The starting design was an antibody Fv whose heavy chain (HC) and light chain (LC) both sat against a loop-rich patch of muconolactone Delta-isomerase from Actinomycetes. Every structure here was modelled, and every effect on binding comes from a computed interface score rather than an experiment.

The target sequence: MLFIARMTVEFSESLSPEEIREYQQREKAYSAALQEKGIMKAIWRVAGQYSNYSIYNVRDHDHLHEIMTGFPMFQYMDIKIEPLSRHPNALHYYFQE

The starting Fv: VH: EVQLVESGGGLVQPKGSLKLSCATSGFVFSTSIMHWVRQAPGKDLEWVARIERRSNNYATYYAASVKDRITISRDDSQSMLYLEMNSLRSEDTAMYYCVRVNYNEEGIPEYFWGQGTTLTVSS VL: EIQMTQTTSSLSASLGDRVTISCRASQDIDKRLNWYQQQPDGAVKLLIYYASYLQSGVPSRFSGSGSGTDYSLTITNLEQEDIATYFCQQYYSDVYTFGGGTKLEIK

Computed backbone of the complex, before any changes:
């Protein structure tokens, strides 16, 4: 099942720069693992914002929930999710299955 | 581009009421922490109030000097910040600034200040 | 509320000088301290965050230091553009407070 997420990061003002860097390091590792597993299919920076659009291929809604809540920064994120289906004009080479 | 435009200032009598507005654009408002800061003529900057983002249930915090007379609120659907002030006093005469705190992709805080709106409480 | 004290309300210095502006908190604020520059026209800019971190685009002649209750902003090699008022501000507590400001003038 395919989903697109828009994730916006909003850190608490009480966090130190060191705490922010530690969250960023853990987030990078988590995102890398999802990409290696074929769960996160794409991730793009919204230019000029601490936001991304990312595409997920998950088994079901429970799997999606596990992936979303597993982000180290989850408590500091606004996540908007939309389900996706294949577009009839899509070219097969966008994603390898 | 980030824009913060304050409005609703003017001349008000003592014990009167006023509602200031800050119209925002160019950023994700629902995830922003928003502040009001004021500066009386020739005086220091004074923090007035803060309202948290949606994920923190819009928690509000106030300076002791204004607590119980002032209410900060927001409308995420319209990207608007508000400051409702009651029982106005001469010491509330100031320029009022809308301030946004945002963290960029490097985790560095960025402060965006509006141009301000002037409230004058006649004595 | 946490009180922030800048005992020096104004400074006068020459171009090229080194100045230090002090800020003292009424309690330990664990480096949750910002420094702002307010231009004569009223525009406000963040210079230093978390006591010692230089904001992007701020010249390296600005630096911040301190811990606990005592903090300082140092400006070296003063330039004409440094004519401004400098405020410290704590964000350790849920109720934020500013210092009284220090106006810098260049002879």
């Amino acid at each position: 099942m395919l989903f697109i997420a828009r994730m916006t990061v909003e850190f608490s003002e009480s966090l130190s720069p060191e705490e922010i860097r530690e969250y960023q390091q853990r987030e990078k590792a988590y995102s890398a693992a999802l990409q290696e597993k074929g769960i996160m299919k794409a991730i793009w920076r919204v230019a000029g914002q601490y936001s991304n659009y990312s595409i997920y291929n998950v088994r079901d809604h429970d799997h999606l929930h596990e992936i979303m809540t597993g982000f180290p920064m989850f408590q500091y994120m606004d996540i908007k999710i939309e389900p996706l289906s294949r577009h009839p004009n899509a070219l097969h080479y966008y994603f390898q299955e | 581009e980030v824009q913060l435009v304050e409005s609703g200032g003017g001349l008000v009598q003592p014990k009167g009421s006023l509602k200031l507005s800050c119209a925002t654009s160019g950023f994700v408002f629902s995830t922003s922490i928003m502040h009001w800061v004021r500066q009386a003529p020739g005086k220091d900057l004074e923090w007035v109030a803060r309202i948290e983002r949606r994920s923190n249930n819009y928690a509000t915090y106030y300076a002791a000097s204004v607590k119980d007379r002032i209410t900060i609120s927001r409308d995420d659907s319209q990207s608007m910040l508000y400051l409702e002030m009651n029982s106005l006093r001469s010491e509330d005469t100031a320029m009022y600034y809308c301030v946004r705190v945002n963290y960029n992709e490097e985790g560095i805080p960025e402060y965006f200040w509006g141009q301000g709106t002037t409230l004058t409480v006649s004595s | 509320e946490i009180q922030m004290t800048q005992t020096t309300s104004s400074l006068s210095a020459s171009l090229g000088d080194r100045v230090t502006i002090s800020c003292r908190a009424s309690q330990d604020i664990d480096k949750r301290l910002n420094w702002y520059q307010q231009q004569p026209d009223g525009a406000v800019k963040l210079l230093i965050y978390y006591a010692s971190y230089l904001q992007s685009g701020v010249p390296s002649r600005f630096s911040g230091s301190g811990s606990g209750t005592d903090y300082s902003l140092t400006i070296t090699n003063l330039e004409q553009e440094d004519i401004a008022t400098y405020f410290c501000q704590q964000y350790y507590s849920d109720v934020y407070t500013f210092g009284g400001g220090t106006k810098l003038e260049i002879k």

Numbering runs sequentially along each chain, and residues without an HC or LC label belong to the target. The Fv gathered around the target loop from Glu10 to Ser16. Glu13 took hydrogen bonds from HC His35 and LC Tyr96, with HC Ile33, HC Val101 and LC Tyr91 close around it, while HC Arg53 formed a salt bridge with Glu10. On one flank, LC Tyr49, LC Tyr50 and LC Tyr53 lay against the helical Pro17. Elsewhere, HC Tyr103 rested on Phe11 and Ile20, HC Glu105 paired with Arg45, and HC Arg54 paired with Asp78.

The first round tried LC Arg32His, in CDR-L1, and predicted affinity increased greatly. The arginine had hydrogen-bonded to the backbone of target Ser14 and formed a salt bridge with Glu19. Histidine gave up the salt bridge, kept the backbone bond and settled against Ser14 itself. A compact ring may suit this loop better than a long, flexible cation, although contacts also shifted farther off, with HC Val28 meeting Gln49. The replacement was carried forward.

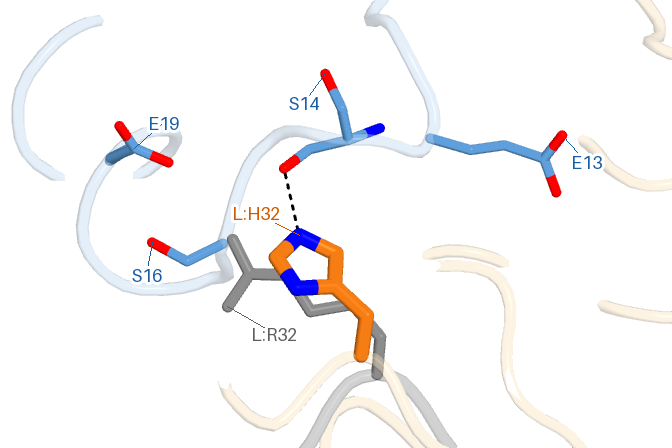
LC Arg32His beside target Glu13, Ser14, Ser16 and Glu19, with the old side chain in gray, the new one in orange and the target's residues in blue. Here and below, any dashes link polar atoms that lie close in one sampled model; the text counts only contacts that most of the models share.

Round two put HC Val101Arg into CDR-H3 and came out behind the running best in the prediction. Valine had only grazed target Glu13. Arginine made fuller contact but formed no salt bridge, and the bond from HC Arg53 to the Phe11 backbone was lost. A charge that enters a tight site without pairing up probably costs more in shed water than it earns. Valine stayed.

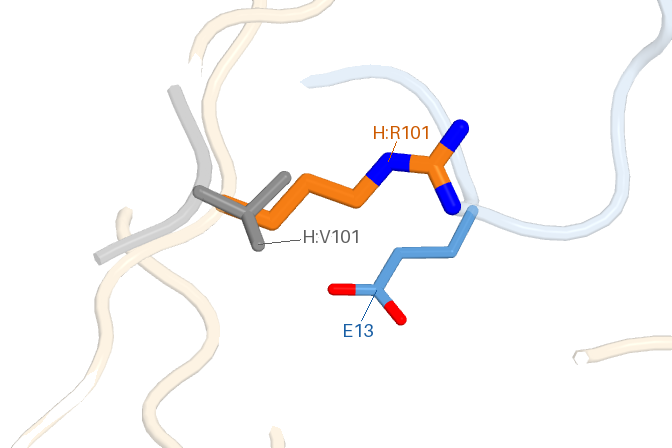
HC Val101Arg with target Glu13.

HC Gly107Pro + LC His32Tyr, in round three, was far inferior by the score. Tyrosine reproduced the histidine's contacts with target Ser14. In CDR-H3, the glycine had skimmed Phe11, Ile20, Gln24 and Tyr50, whereas proline pressed on Ile20 and Arg21, and HC Tyr103 lost its hydrogen bond to the Ser12 backbone. Proline may have denied the loop a shape that glycine allowed, but the larger ring at LC 32 could not be cleared of blame. Neither was kept.

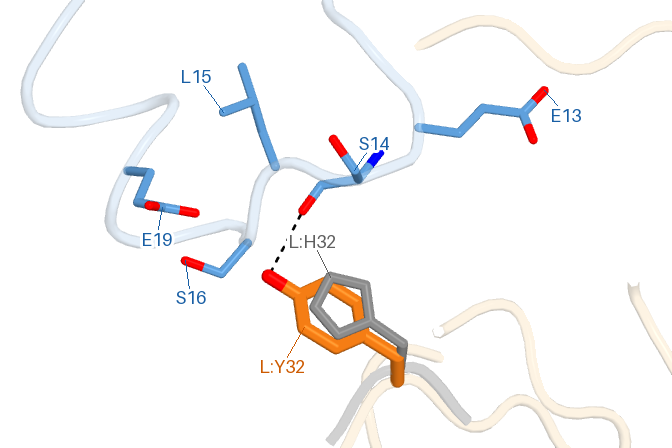
LC His32Tyr with target Glu13, Ser14, Leu15, Ser16 and Glu19.

With HC Asn104Glu + LC Tyr50Asp in round four, predicted affinity was much lower, and the complex could not be placed reliably. In the running best, the CDR-H3 asparagine only brushed target Tyr50, while the CDR-L2 tyrosine covered Ser16 and Pro17. The pair removed an aromatic face and added negative charge against an already acidic patch. Either effect could have mattered, and the pair was dropped.

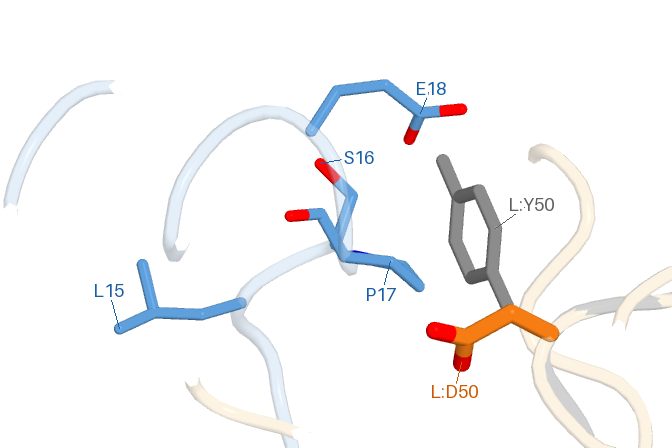
LC Tyr50Asp, laid onto the earlier design's pose, with target Leu15, Ser16, Pro17 and Glu18.

Round five combined HC Tyr111Leu + LC Tyr53Gly, which was expected to hurt badly. Again no dependable pose emerged, so only the old contacts could be read. HC Tyr111, in CDR-H3, had been at the edge of target Glu13, and LC Tyr53, in CDR-L2, had lain on Pro17 and hydrogen-bonded to Glu18. Aromatic rings stack well on proline, and glycine offers neither ring nor hydroxyl, so that was the likelier loss, though it was never tested alone. Both tyrosines remained.

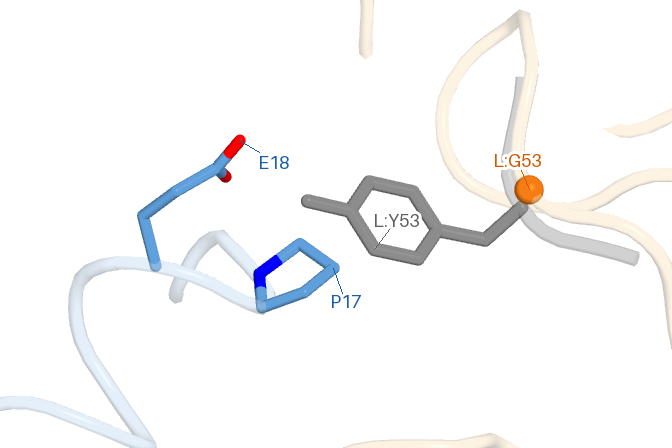
LC Tyr53Gly with target Pro17 and Glu18.

In round six, HC Arg53Tyr + HC Val101Phe came out ahead in the prediction. The new CDR-H2 tyrosine did what the arginine had been doing in the running best, lying on target Glu10 and bonding to the Phe11 backbone. Phenylalanine turned the valine's glancing contact with Glu13 into real packing, without the charge that arginine had brought there. Around them, HC Tyr111 gained a hydrogen bond to Glu13, LC Tyr91 reached Ser14, and an unfavorable approach of HC Glu52 to Glu13 disappeared. The glutamate seemed better enclosed, though the credit could not be divided. Both replacements joined the running best.

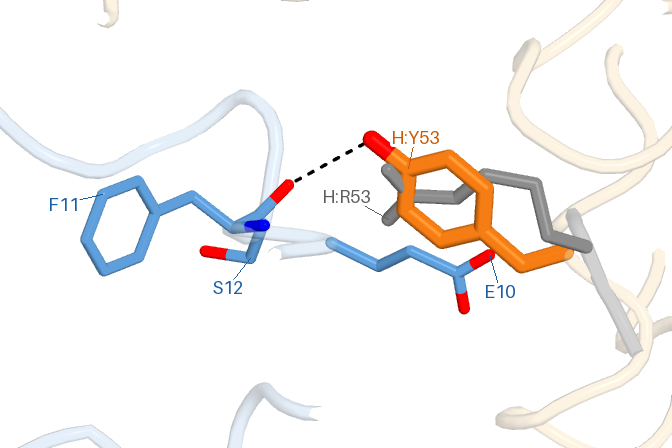
HC Arg53Tyr with target Glu10, Phe11 and Ser12.

Predicted affinity increased with HC Thr31Asn + HC Asn102Val in round seven. The CDR-H1 threonine had rested on target Thr8, while asparagine hovered lightly near Thr8, Glu10, Gln49 and Ser51. HC 102, in CDR-H3, had no lasting contact with the target before or after. The contacts did not explain the gain, and an effect on loop shape was only a possibility. The pair was carried forward.

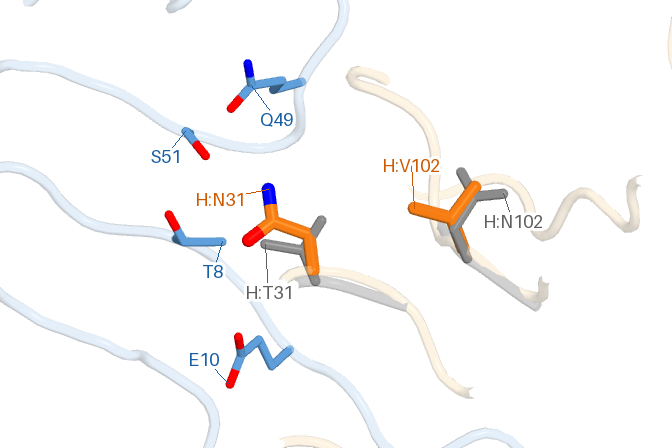
HC Thr31Asn + HC Asn102Val with target Thr8, Glu10, Gln49 and Ser51.

Round eight brought HC His35Ser + HC Asn104Phe, and predicted affinity decreased sharply. The CDR-H1 histidine had hydrogen-bonded to target Glu13. Serine, presumably too short, made no stable contact, and HC Glu52 again came close to that like charge. Phenylalanine only skirted Gly48, Gln49 and Tyr50, while its neighbor HC Glu105 lost a backbone bond to Arg45. Each replacement offered a plausible cause, and the running best stood.

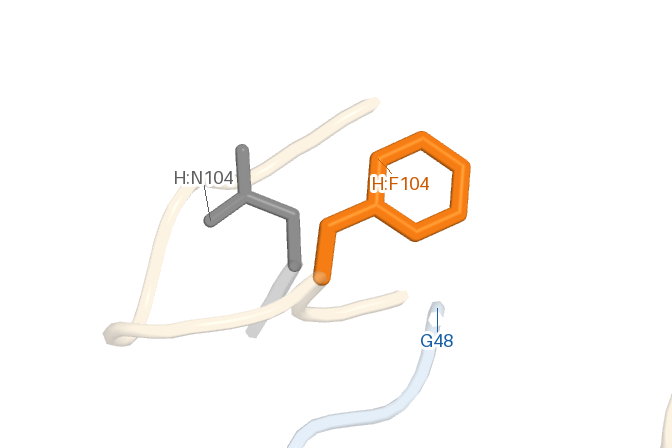
HC Asn104Phe with target Gly48.

HC Tyr53Gly + HC Tyr103Phe, the ninth round, fell far behind in the prediction. Glycine abandoned the contacts with target Glu10 and Phe11, and nearby HC Ser55 lost its hydrogen bond to Glu10. In CDR-H3, phenylalanine still covered Phe11 and Ile20 and now met Glu13, but the tyrosine's bond to the Ser12 backbone was gone. HC Glu105 exchanged its backbone-mediated bonds with Arg45 and Gly48 for a salt bridge to Arg45. The loosened grip on the target loop probably outweighed that ion pair, and both tyrosines were retained.

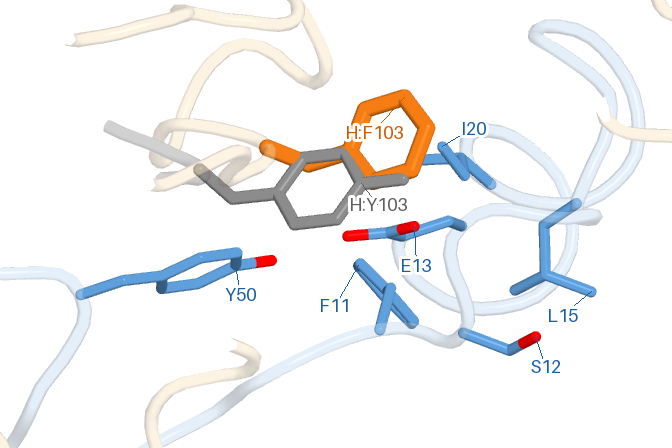
HC Tyr103Phe with target Phe11, Ser12, Glu13, Leu15, Ile20 and Tyr50.

Round ten tested HC Asn104Ile alone, and it was inferior by the score. Where asparagine had grazed target Tyr50, isoleucine grazed Gly48 and Gln49 as well, without seating firmly. HC Glu106 gained a salt bridge with Arg45, but HC Glu105 lost its backbone bond there, as it had when phenylalanine occupied HC 104. I inferred that asparagine mattered mainly for setting the course of the loop. It stayed.

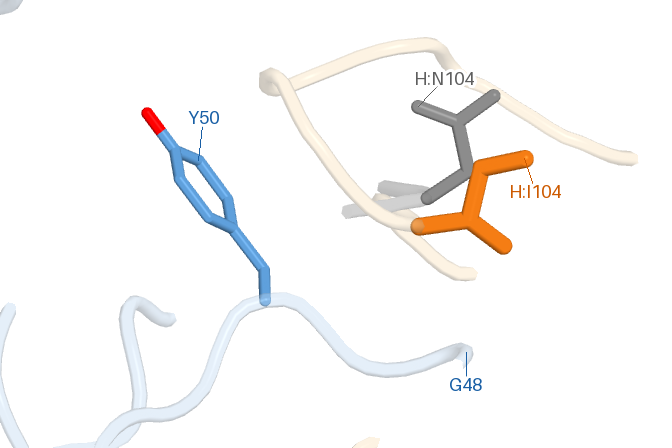
HC Asn104Ile with target Gly48 and Tyr50.

Round eleven restored the starting residues at two positions, HC Asn31Thr + HC Tyr53Arg, and predicted affinity was lower. Threonine sat more firmly than asparagine on target Thr8 and Glu10. Arginine kept the tyrosine's contacts and added a bond to the Glu10 backbone, so the contacts alone would have suggested a gain. The result implied that at least one of HC Asn31 and HC Tyr53 was contributing, and both were kept.

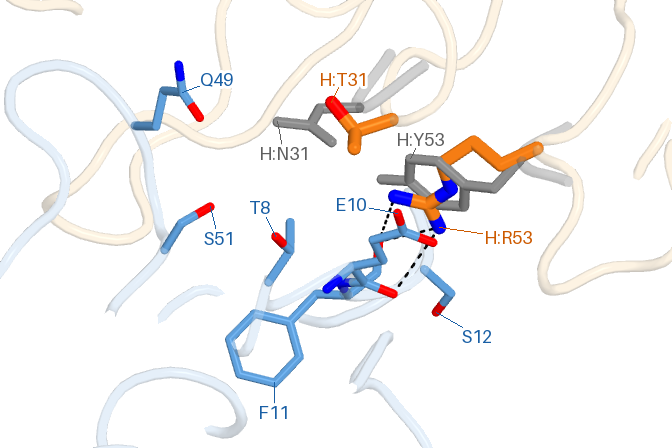
HC Tyr53Arg + HC Asn31Thr with target Thr8, Glu10, Phe11, Ser12, Gln49 and Ser51.

The twelfth round's replacement, HC Ile33His in CDR-H1, was expected to hurt greatly. Isoleucine had by now only a marginal contact with target Glu13. Histidine lay against that residue and hydrogen-bonded both to it and to the Phe11 backbone, but HC Tyr111 lost its own bond to Glu13 and HC Glu105 slipped off Gly48. The new ring may have crowded a site that was already well supplied with donors. Isoleucine remained.

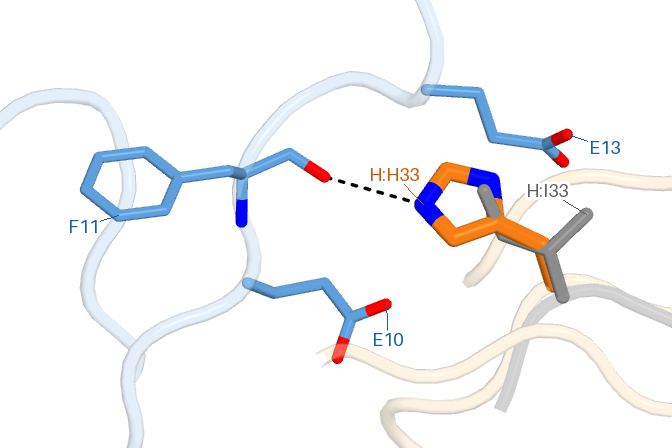
HC Ile33His with target Glu10, Phe11 and Glu13.

For HC Asn31Arg + HC Tyr53Arg, in round thirteen, predicted affinity decreased steeply. HC Arg53 bonded to the backbone of target Glu10 and Phe11 and this time formed a salt bridge with Glu10. HC Arg31 packed against Thr8 and Glu10 but also came close to target Arg6. This variant differed from round eleven's only at HC 31 and suffered the larger drop, which pointed to that arginine, plausibly through repulsion. The running best was unchanged.

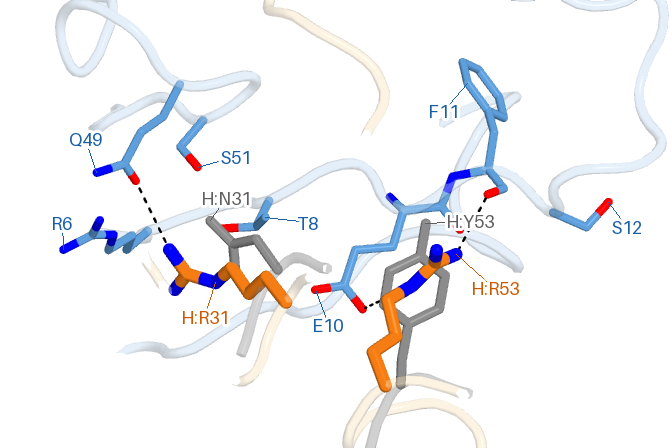
HC Asn31Arg + HC Tyr53Arg with target Arg6, Thr8, Glu10, Phe11, Ser12, Gln49 and Ser51.

Round fourteen, HC Tyr53Asn + HC Glu106Thr, came out behind in the prediction. In CDR-H3, threonine preserved the glutamate's main-chain hydrogen bond to target Gln24. Asparagine scarcely reached Glu10 and Phe11, giving up the tyrosine's packing and backbone bond. As with glycine, too little reach at HC 53 seemed the likelier problem, although the lost charge at HC 106 might have contributed. Neither was adopted.

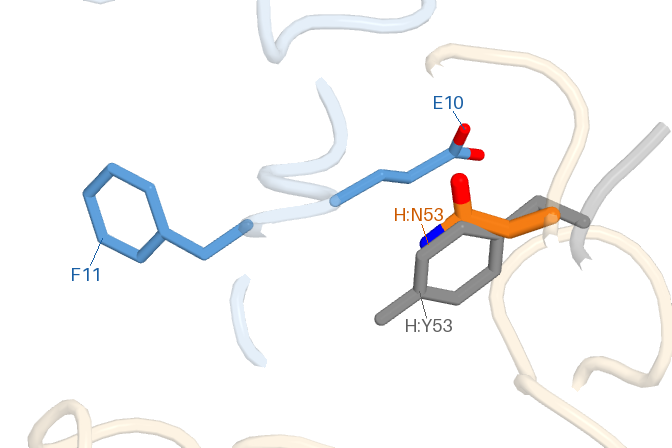
HC Tyr53Asn with target Glu10 and Phe11.

HC His35Phe + LC Tyr91Pro was far inferior by the score in round fifteen. Phenylalanine could not supply the histidine's hydrogen bond to target Glu13, and proline in CDR-L3 gave up the tyrosine's cover over Glu13 and Ser14. Each was left only just in reach of the glutamate. HC Glu105 also left Gly48 and Gln49, gaining a salt bridge with Arg45. Stripping both a donor and a wall from the Glu13 site probably explained the loss, and the pair was discarded.

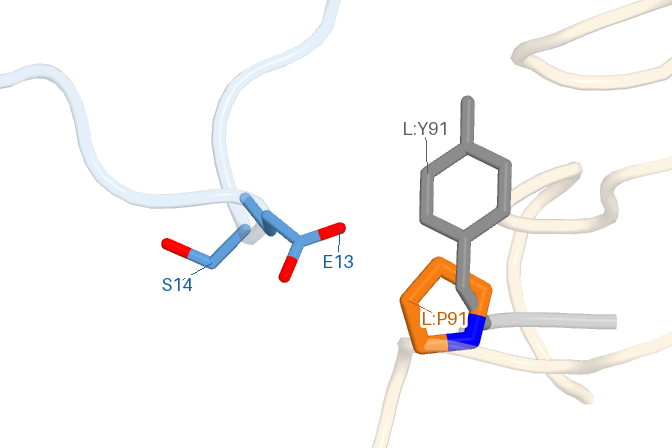
LC Tyr91Pro with target Glu13 and Ser14.

In round sixteen, HC Glu105Ile + LC Tyr96Asn gave lower predicted affinity. The glutamate had lain along target Arg45, Gly48 and Gln49, with hydrogen bonds to Arg45 and Gly48, and isoleucine retained only the contact with Gln49. In CDR-L3, asparagine lost the tyrosine's packing and hydrogen bond with Glu13. Separate parts of the interface thinned at once, so the cost could not be assigned to either, and neither was kept.

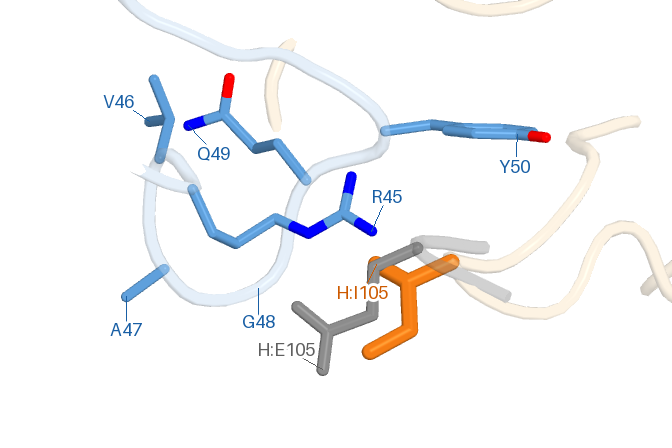
HC Glu105Ile with target Arg45, Val46, Ala47, Gly48, Gln49 and Tyr50.

The best design overall was the one from round seven, carrying LC Arg32His + HC Thr31Asn + HC Arg53Tyr + HC Val101Phe + HC Asn102Val. Its predicted affinity was much higher than that of the start, and its interface was modelled with confidence.

The final Fv: VH: EVQLVESGGGLVQPKGSLKLSCATSGFVFSNSIMHWVRQAPGKDLEWVARIEYRSNNYATYYAASVKDRITISRDDSQSMLYLEMNSLRSEDTAMYYCVRFVYNEEGIPEYFWGQGTTLTVSS VL: EIQMTQTTSSLSASLGDRVTISCRASQDIDKHLNWYQQQPDGAVKLLIYYASYLQSGVPSRFSGSGSGTDYSLTITNLEQEDIATYFCQQYYSDVYTFGGGTKLEIK

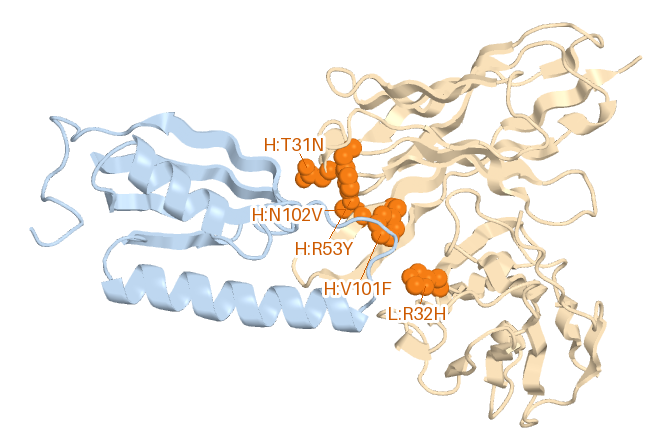
The whole final complex, with the target in pale blue, the binder in pale orange and the side chains that differ from the start as orange spheres.

Above all, the predictions favored enclosing target Glu13 with neutral rings: hydrogen-bonding ones at HC His35, HC Tyr111 and LC Tyr96, and packing ones at HC Phe101 and LC Tyr91. They favored side chains that both lay on the surrounding loop and bonded to its backbone, with HC Tyr53 at Phe11, HC Tyr103 at Ser12 and LC His32 at Ser14. On the flanks, the preferred design kept LC tyrosines over Pro17, and HC Asn104, HC Glu105 and HC Gly107 in a CDR-H3 that followed Arg45 to Gln49 and passed Ile20. Several of these preferences rested on paired replacements and were correspondingly less certain.

The predictions went against arginine at HC 31 or HC 101, histidine at HC 33, isoleucine at HC 104, and variants that traded interface rings for small residues. Acidic as this patch is, extra positive charge and new salt bridges were poor guides, and the modelled binding was best served by a close, largely neutral fit around the target loop.